# Shaping a nanobody interface against an ATP synthase subunit

The starting design was a 118-residue nanobody with no reliably predicted way of sitting on its target, an Actinomycetaceae protein containing the N-terminal domain of the ATP synthase F1 delta/epsilon subunit.

Target sequence: MALQVSIVSRQAELFRGEATHVAIPTVTGSLGILPGRQPLLAAMQAGTVDLTLVGGGTRSIDVDEGFASVDEDEVTIVVDRQIGDQSE

Starting nanobody: QVQLVESGGGLVQAGGSLRLSCAASGSGISIEIMGWYRQAPGKQRDFLAVISRSGLIDYADSVKGRFTISRDNAKNTAYLQMNSLKVEDTAVYYCAAVDASDPSRLYWGQGTQVTVSS

Predicted starting complex, target first:
């Protein structure tokens, strides 16, 4: 099973691909998302989205504030932005 | 904690429009995210739309172009304008919200029935 992940800012798509795990930064800490999760809507603070990719490997993307929406193994992360410009 | 009250549901003919409202209340609340879901009989609850306090918006593909989410931050109220309604849109529509005190906890309203007749 895999998550279909899209991470977008107001200006650009930051990531699109498949992952087996996604960790998102909330104010209470990192929240992990696995395939088969019930619908979720979470507020994000600035921090790092950590992805474990299908086929192995990892990806980390630094983001500003936003939200994550999970439904039917579709993970959509929408952020205000600022982060990608800093090469984190 | 957070209480959500939906309104605006009802019976409408196919092709028609409805506007749903969801008012959030509670002591010391600061609503970061408000969204709409729906559930038809015998089906899983489906995501429809979400809006952040700063105006970031996302829609499910199935309703993009027909539904519009908005919010009034001063009133802690979200709206869902539903146009070009189809019989397939018949469902109980639920408001959901995330409060700043626990940004991963999702609060739910009791739901409002929308019935679209052909």
């Amino acid at each position: 099973m895999a998550l279909q992940v899209s991470i977008v800012s107001r200006q650009a798509e930051l990531f699109r691909g498949e992952a087996t795990h996604v960790a998102i930064p909330t104010v209470t800490g990192s929240l992990g998302i696995l395939p088969g999760r019930q619908p979720l809507l979470a507020a994000m603070q600035a921090g790092t989205v950590d992805l474990t990719l299908v086929g192995g490997g990892t990806r980390s993307i630094d983001v500003d504030e936003g939200f994550a929406s999970v439904d039917e193994d579709e993970v959509t992360i929408v952020v205000d932005r600022q982060i990608g410009d800093q090469s984190e | 904690q957070v209480q959500l009250v939906e309104s605006g549901g009802g019976l409408v003919q196919a092709g028609g429009s409805l506007r749903l409202s969801c008012a959030a209340s509670g002591s010391g609340i600061s609503i970061e995210i408000m969204g709409w879901y729906r559930q038809a009989p015998g089906k899983q609850r489906d995501f429809l739309a979400v809006i952040s306090r700063s105006g970031l918006i996302d829609y499910a593909d199935s309703v993009k172009g027909r539904f519009t989410i908005s919010r009034d931050n001063a009133k802690n109220t979200a709206y869902l304008q539903m146009n070009s309604l189809k019989v397939e849109d018949t469902a109980v529509y639920y408001c959901a919200a995330v409060d700043a005190s626990d940004p991963s906890r999702l609060y739910w309203g009791q739901g409002t029935q929308v019935t679209v007749s052909s």

All structures and outcomes here came from comparing computer predictions of the complex, and none was measured. Each step tested one or more swaps in the nanobody against the current lead, the best design up to that point. Numbering runs sequentially along each chain instead of following an antibody scheme.

## CDR2 and the neighboring loops

In step 1, S52→Y/D58→H ranked worse than the starting design. Both swaps put rings into CDR2, replacing a small hydroxyl side chain and a negative charge. Neither design had a dependable placement on the target, so no contact could explain the result.

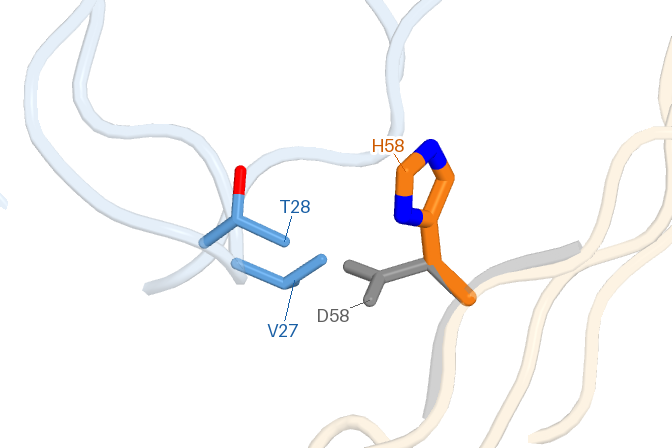
D58→H near target V27 and T28, with the old binder overlaid on the new pose, the old side chain gray, the new one orange and target residues blue. Here and below, any dashes link polar atoms that lie close in one sampled model; the discussion ignores those that don't recur across predictions.

Step 2, S54→G/L56→M/S104→T, was predicted to be harmful. In CDR2, glycine allowed more backbone freedom and methionine replaced a branched side chain with a flexible one, while CDR3 gained a methyl group. The binding mode remained uncertain.

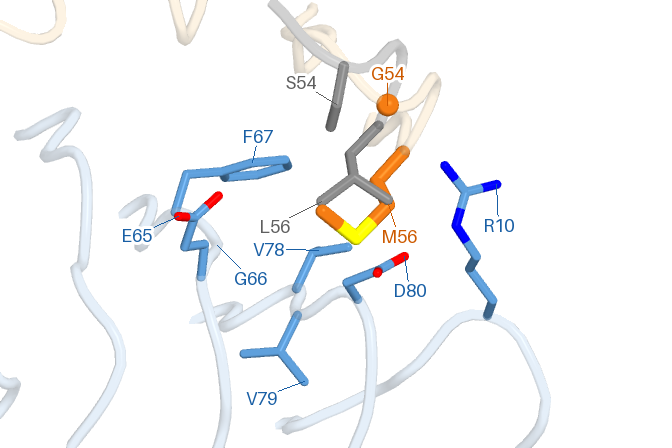
L56→M and S54→G beside target R10, F67 and V78 to D80.

For step 3, I33→V/S52→L/G55→Y was computed to be unfavorable. It shortened a hydrophobic CDR1 side chain and added bulk at two small CDR2 positions. Crowding was one possible cause, though there was no trustworthy pose to check it against.

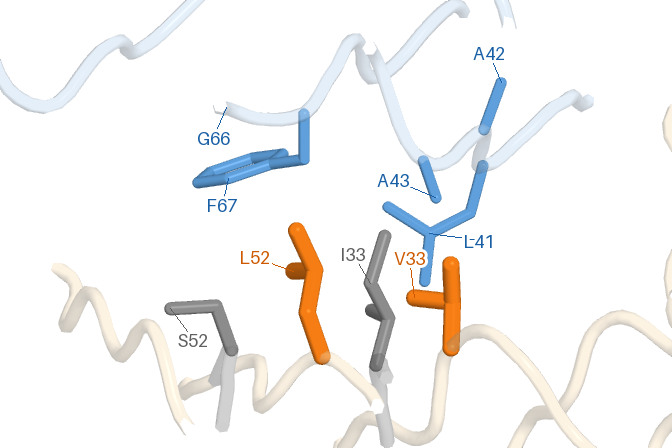
I33→V and S52→L with target L41 to A43, G66 and F67.

Step 4 tested S104→T alone, and it was predicted to be harmless, ranking about level with the start. Threonine preserved the hydroxyl at this CDR3 position, which may be why little changed. The starting design remained the current lead.

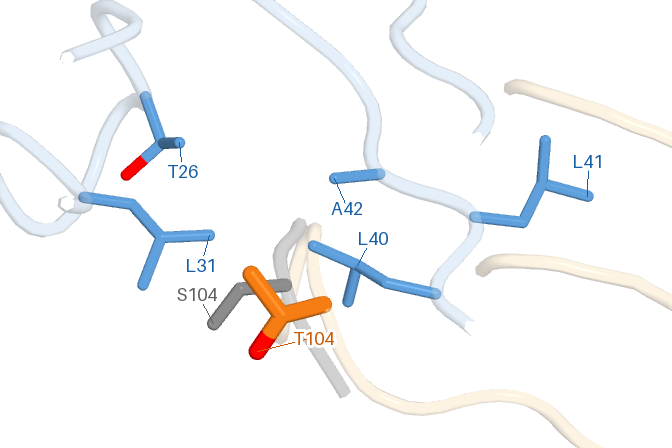
S104→T among target T26, L31 and L40 to A42.

L56→V/P103→Y, in step 5, ranked worse. It trimmed the CDR2 leucine and exchanged a CDR3 proline for a large aromatic residue. Proline restricts the backbone, so its removal may have loosened the loop.

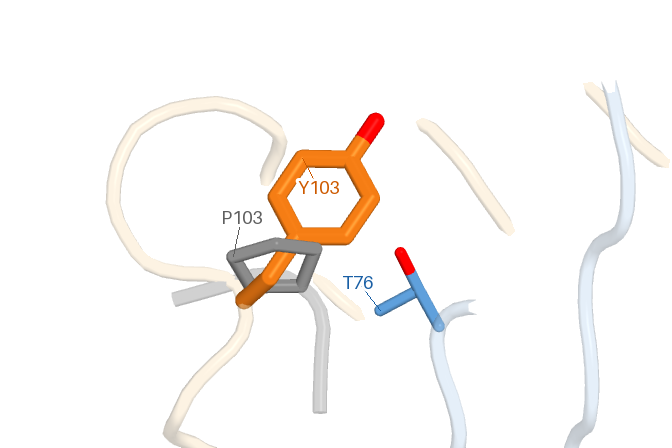
P103→Y near target T76, with the old binder overlaid on the new pose.

## Positions 50 and 56 and the surrounding surface

Step 6, V50→S, was predicted to destabilize the complex. This lone swap made the start of CDR2 smaller and more polar. Even without a settled pose, it suggested that valine's hydrophobic surface was useful.

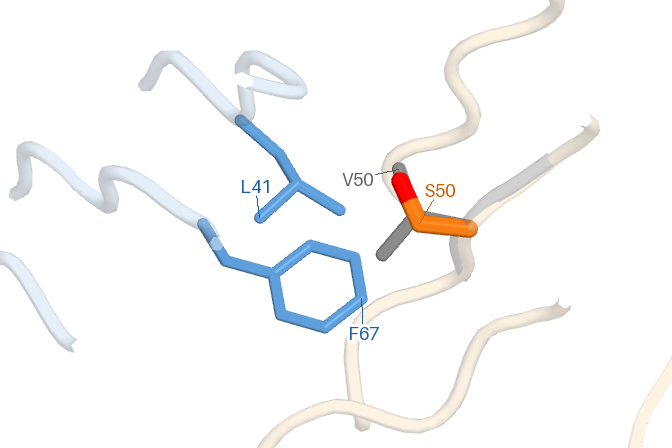
V50→S near target L41 and F67, with the old binder superimposed on the new pose.

In step 7, V50→I/P103→I was computed to be unfavorable. Position 50 stayed hydrophobic but grew by one carbon, and CDR3 again lost its proline. Either change could have been responsible.

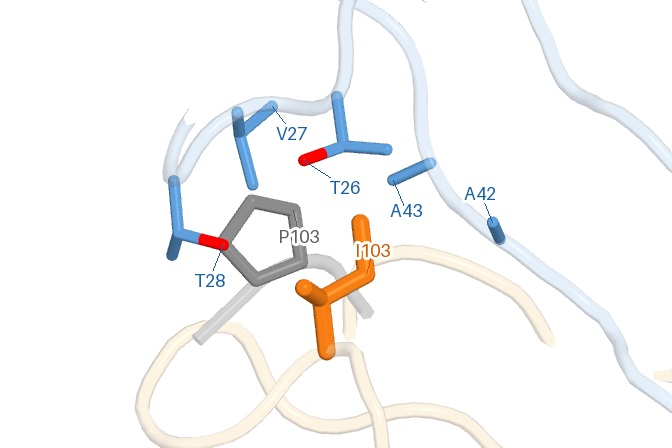
P103→I beside target T26 to T28, A42 and A43.

The single swap of step 8, L56→D, was predicted to be harmful. Aspartate is branched like leucine but charged and costly to bury, so this CDR2 position probably preferred a nonpolar side chain.

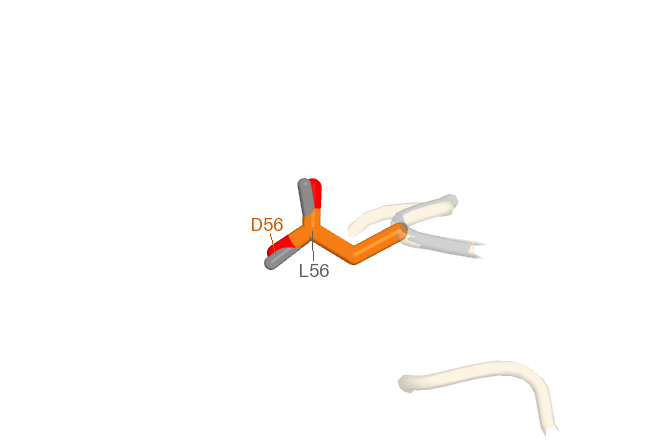
L56→D with the old binder overlaid on the new pose and no target residue near enough to draw.

Step 9 combined I33→G/S52→M/G55→W and ranked worse. CDR1 lost a side chain entirely while CDR2 gained two large ones. This echoed step 3, again without separating the cost of shrinking one loop's surface from that of enlarging the other's.

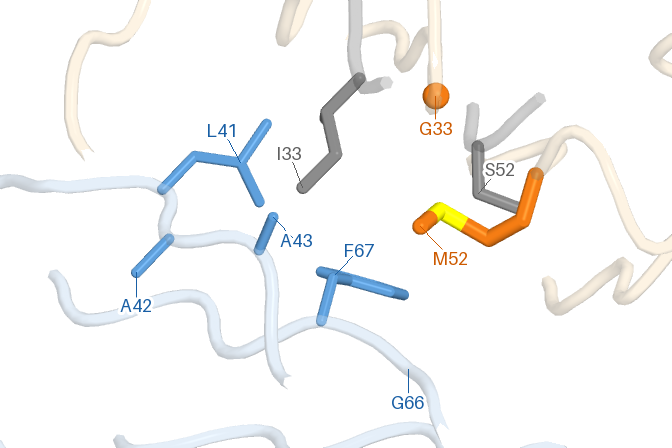
I33→G and S52→M with target L41 to A43, G66 and F67.

D58→E/S104→T was computed to be unfavorable in step 10. Glutamate kept the CDR2 negative charge but held it one carbon farther out. Since S104→T alone had been neutral, the longer acid was the likelier cause.

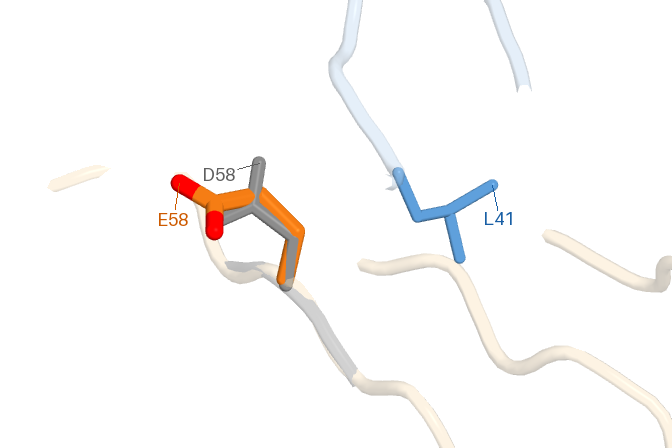
D58→E near target L41, with the old binder superimposed on the new pose.

Step 11, L56→R/V98→A/S104→N, was predicted to destabilize the complex. It put a positive charge in CDR2 and, in CDR3, reduced a hydrophobic side chain and introduced an amide. Lost nonpolar surface was a plausible cost.

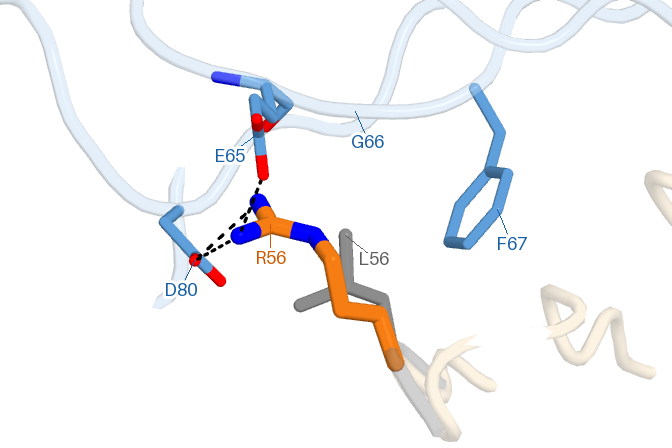
L56→R near target E65 to F67 and D80, with the old binder overlaid on the new pose.

With I33→Y/V50→T/L56→I, step 12 ranked worse. Hydroxyl groups entered two hydrophobic positions in CDR1 and CDR2, and the branch in side chain 56 moved closer to the backbone. The result fitted a dislike of polarity at position 50 without isolating it.

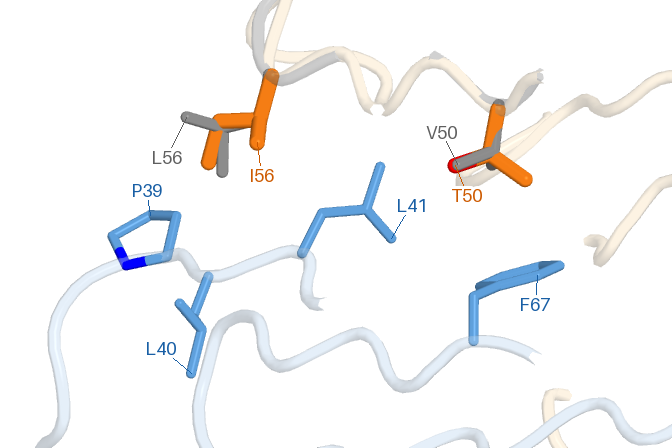
L56→I and V50→T near target P39 to L41 and F67, with the old binder overlaid on the new pose.

In step 13, V50→I/S54→R/L56→K was predicted to be harmful. CDR2 received two long, positively charged side chains along with a slightly larger hydrophobic one. As in steps 8 and 11, trading L56 for a charge may have contributed.

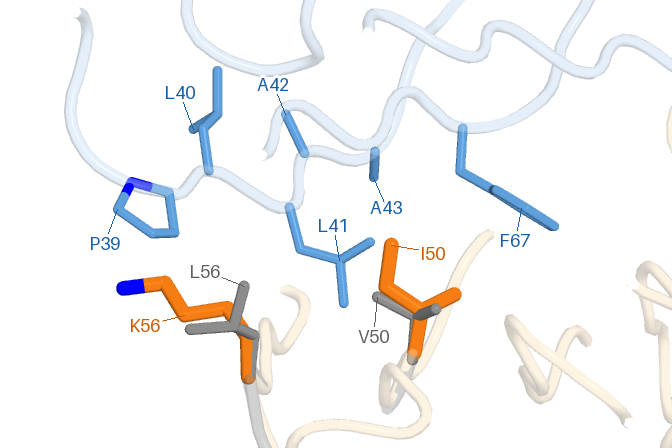
L56→K and V50→I near target P39 to A43 and F67, with the old binder superimposed on the new pose.

Step 14, S54→T/L106→F, was computed to be unfavorable. Both swaps kept their broad chemical character while adding bulk, one in CDR2 and one in CDR3. Like every earlier variant, this one lacked a reliable pose to explain its outcome, and the starting design was still the current lead.

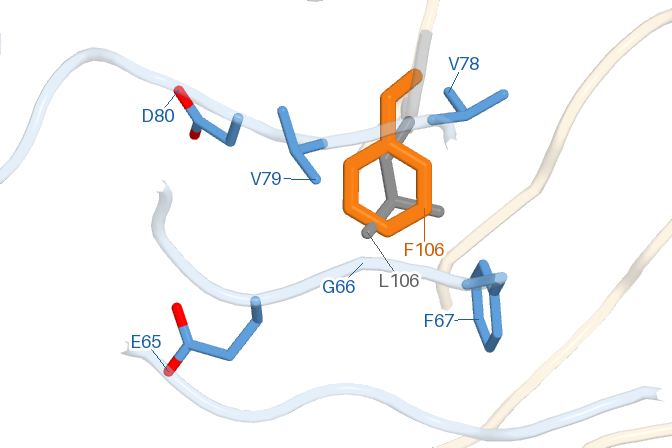
L106→F near target E65 to F67 and V78 to D80, with the old binder overlaid on the new pose.

## CDR3 and the face it shares with the other loops

Step 15, I33→L/V98→I/S104→T, ranked better and became the current lead. The nanobody now had a well-defined position on the target's strands. Its CDR1 residue L33 rested against target L41, A43 and F67. In CDR3, I98 also met target L41, and T104 lay against target L40 and A42.

These target side chains are all nonpolar, so a better hydrophobic fit was a reasonable inference. The neutral result for S104→T alone suggested that at least one of the other swaps was needed, but no single swap could be credited.

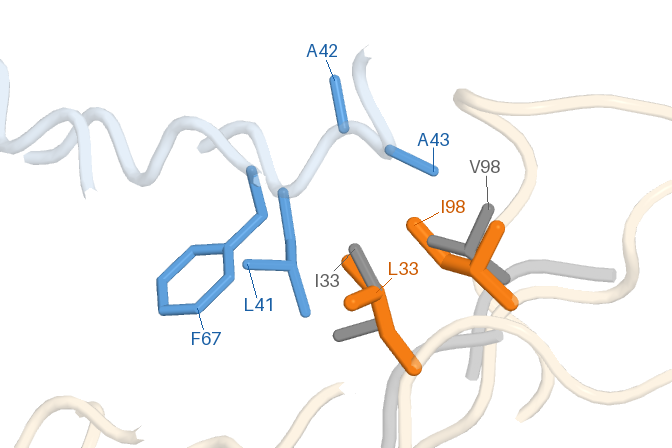
I33→L and V98→I with target L41 to A43 and F67.

In step 16, L106→Q was predicted to be helpful and was carried forward. This CDR3 residue leaned on target L41 both before and after, so the contacts did not explain the gain. Glutamine may have kept the contact through its methylene groups while offering a polar tip to water.

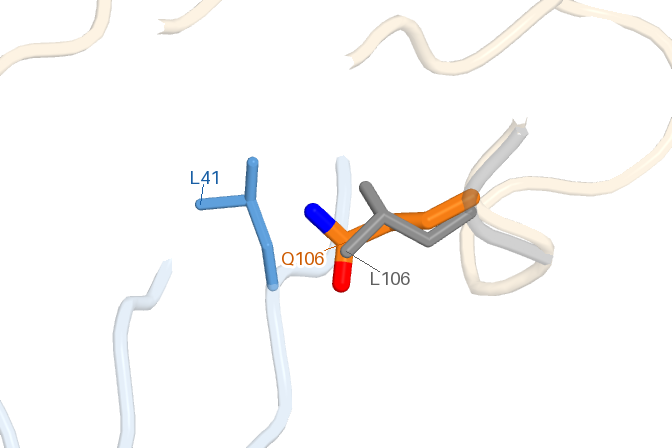
L106→Q beside target L41.

D58→L/I98→V was computed to be favorable in step 17, and both swaps entered the current lead. In CDR2, D58 had lain against target F67 alone, whereas L58 also reached target T76 and V78. Back at valine, position 98 only grazed target L41 and A43, and nanobody T104 lost its contact with target A42.

Replacing an acid with leucine beside a largely hydrophobic patch probably outweighed the looser CDR3 packing, although the two swaps were not tested separately.

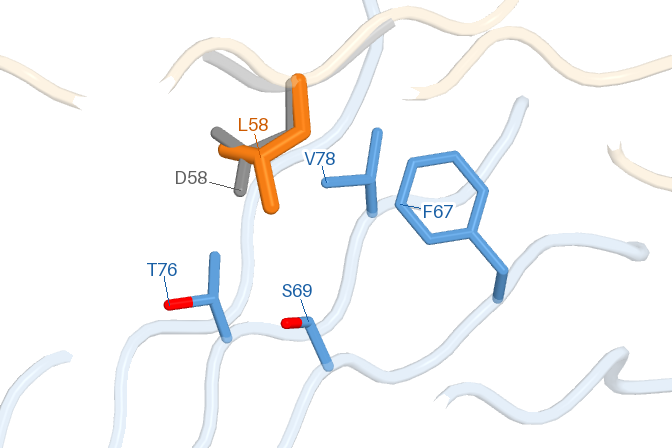
D58→L with target F67, S69, T76 and V78.

## The edge around target E65 and R10

Step 18, V98→I/A100→R/D102→S, was predicted to stabilize the complex, and all three CDR3 swaps were kept. I98 restored the packing against target L41. A100 had only brushed target V27, but R100 formed a salt bridge with E65 in a target loop. Position 102 made no lasting contact as either aspartate or serine.

Elsewhere, nanobody S54 gained a hydrogen bond to target R10, while nanobody Q106 lost its packing against target L41. Adding arginine and removing an acid may have suited CDR3 to the negative charge of target E65, but the contribution of each swap remained unknown.

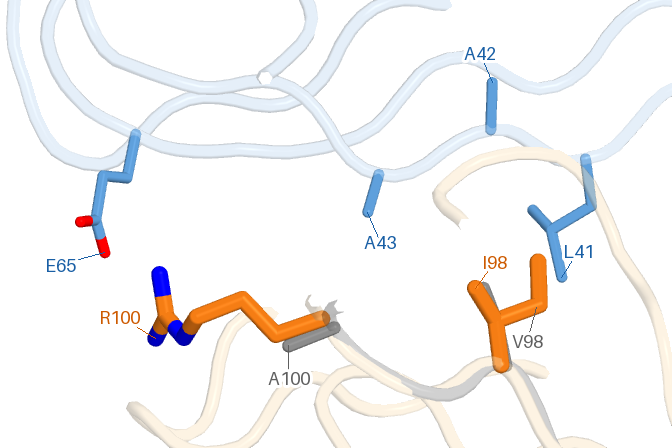
V98→I and A100→R with target L41 to A43 and E65.

Step 19, G55→Y/L56→F/I57→L, ranked far worse and was not kept. In CDR2, L56 had nestled against target R10, F67, V78, V79 and D80, and F56 retained all of these except F67. G55 had skimmed target R10, whereas Y55 found no consistent partner. I57 had lightly touched target F67 and V78, and L57 grazed only F67.

The hydrogen bond from nanobody S54 to target R10 also disappeared. Replacing a glycine and adding adjacent rings may have distorted the loop, weakening its hydrophobic and polar contacts together.

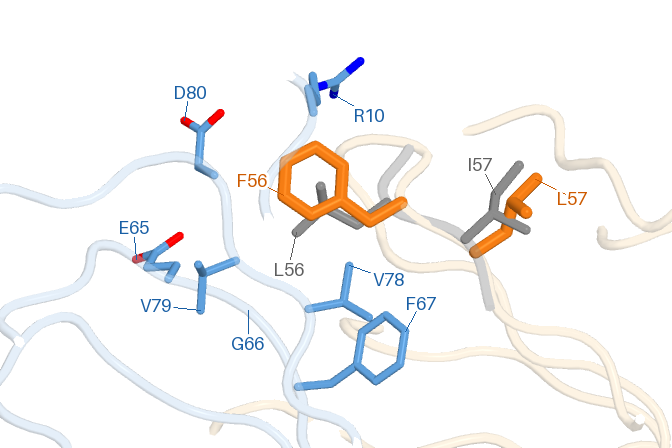
L56→F and I57→L with target R10, E65 to F67 and V78 to D80.

## The whole interface

The best design came from step 18 and carried I33→L/D58→L/V98→I/A100→R/D102→S/S104→T/L106→Q. It ranked far better than the start, and its interface was predicted with confidence.

Final nanobody: QVQLVESGGGLVQAGGSLRLSCAASGSGISIELMGWYRQAPGKQRDFLAVISRSGLILYADSVKGRFTISRDNAKNTAYLQMNSLKVEDTAVYYCAAIDRSSPTRQYWGQGTQVTVSS

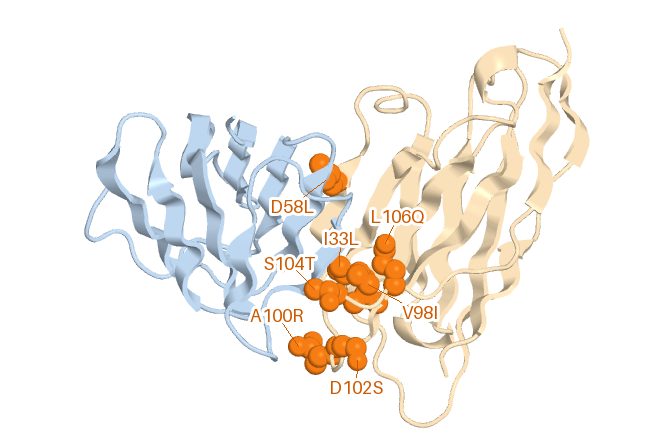
The final complex, with the target pale blue, the binder pale orange and side chains that differ from the start shown as orange spheres.

The predictions favored a binder that covered target L41 and F67 with medium-sized aliphatic side chains. Nanobody L33 and V50 met both, I98 met L41, and L56 and L58 met F67 while extending toward the target segment from T76 to D80. The small nanobody S52 also fitted against F67. In CDR3, P103 lay against target T26 to T28 and A43 and made a backbone-to-backbone hydrogen bond with A43, while T104 contacted target L40 and, once more, A42.

Around this hydrophobic center, the predictions favored polar nanobody residues: S54 hydrogen-bonded to target R10, R100 paired with target E65, and glutamine in place of leucine at 106. Nanobody E32 touched target A43 but sat near the like charge of target E65, a possible liability that went untested.

The clearest things to avoid were serine at nanobody position 50 and aspartate at 56, each unfavorable alone. Every variant that replaced L56, S54 or P103, or enlarged S52 or G55, also ranked worse, although mostly in combination with other swaps. On that evidence, the predictions favored keeping the CDR3 proline and a compact CDR2, with small residues at 52, 54 and 55 and leucines at 56 and 58.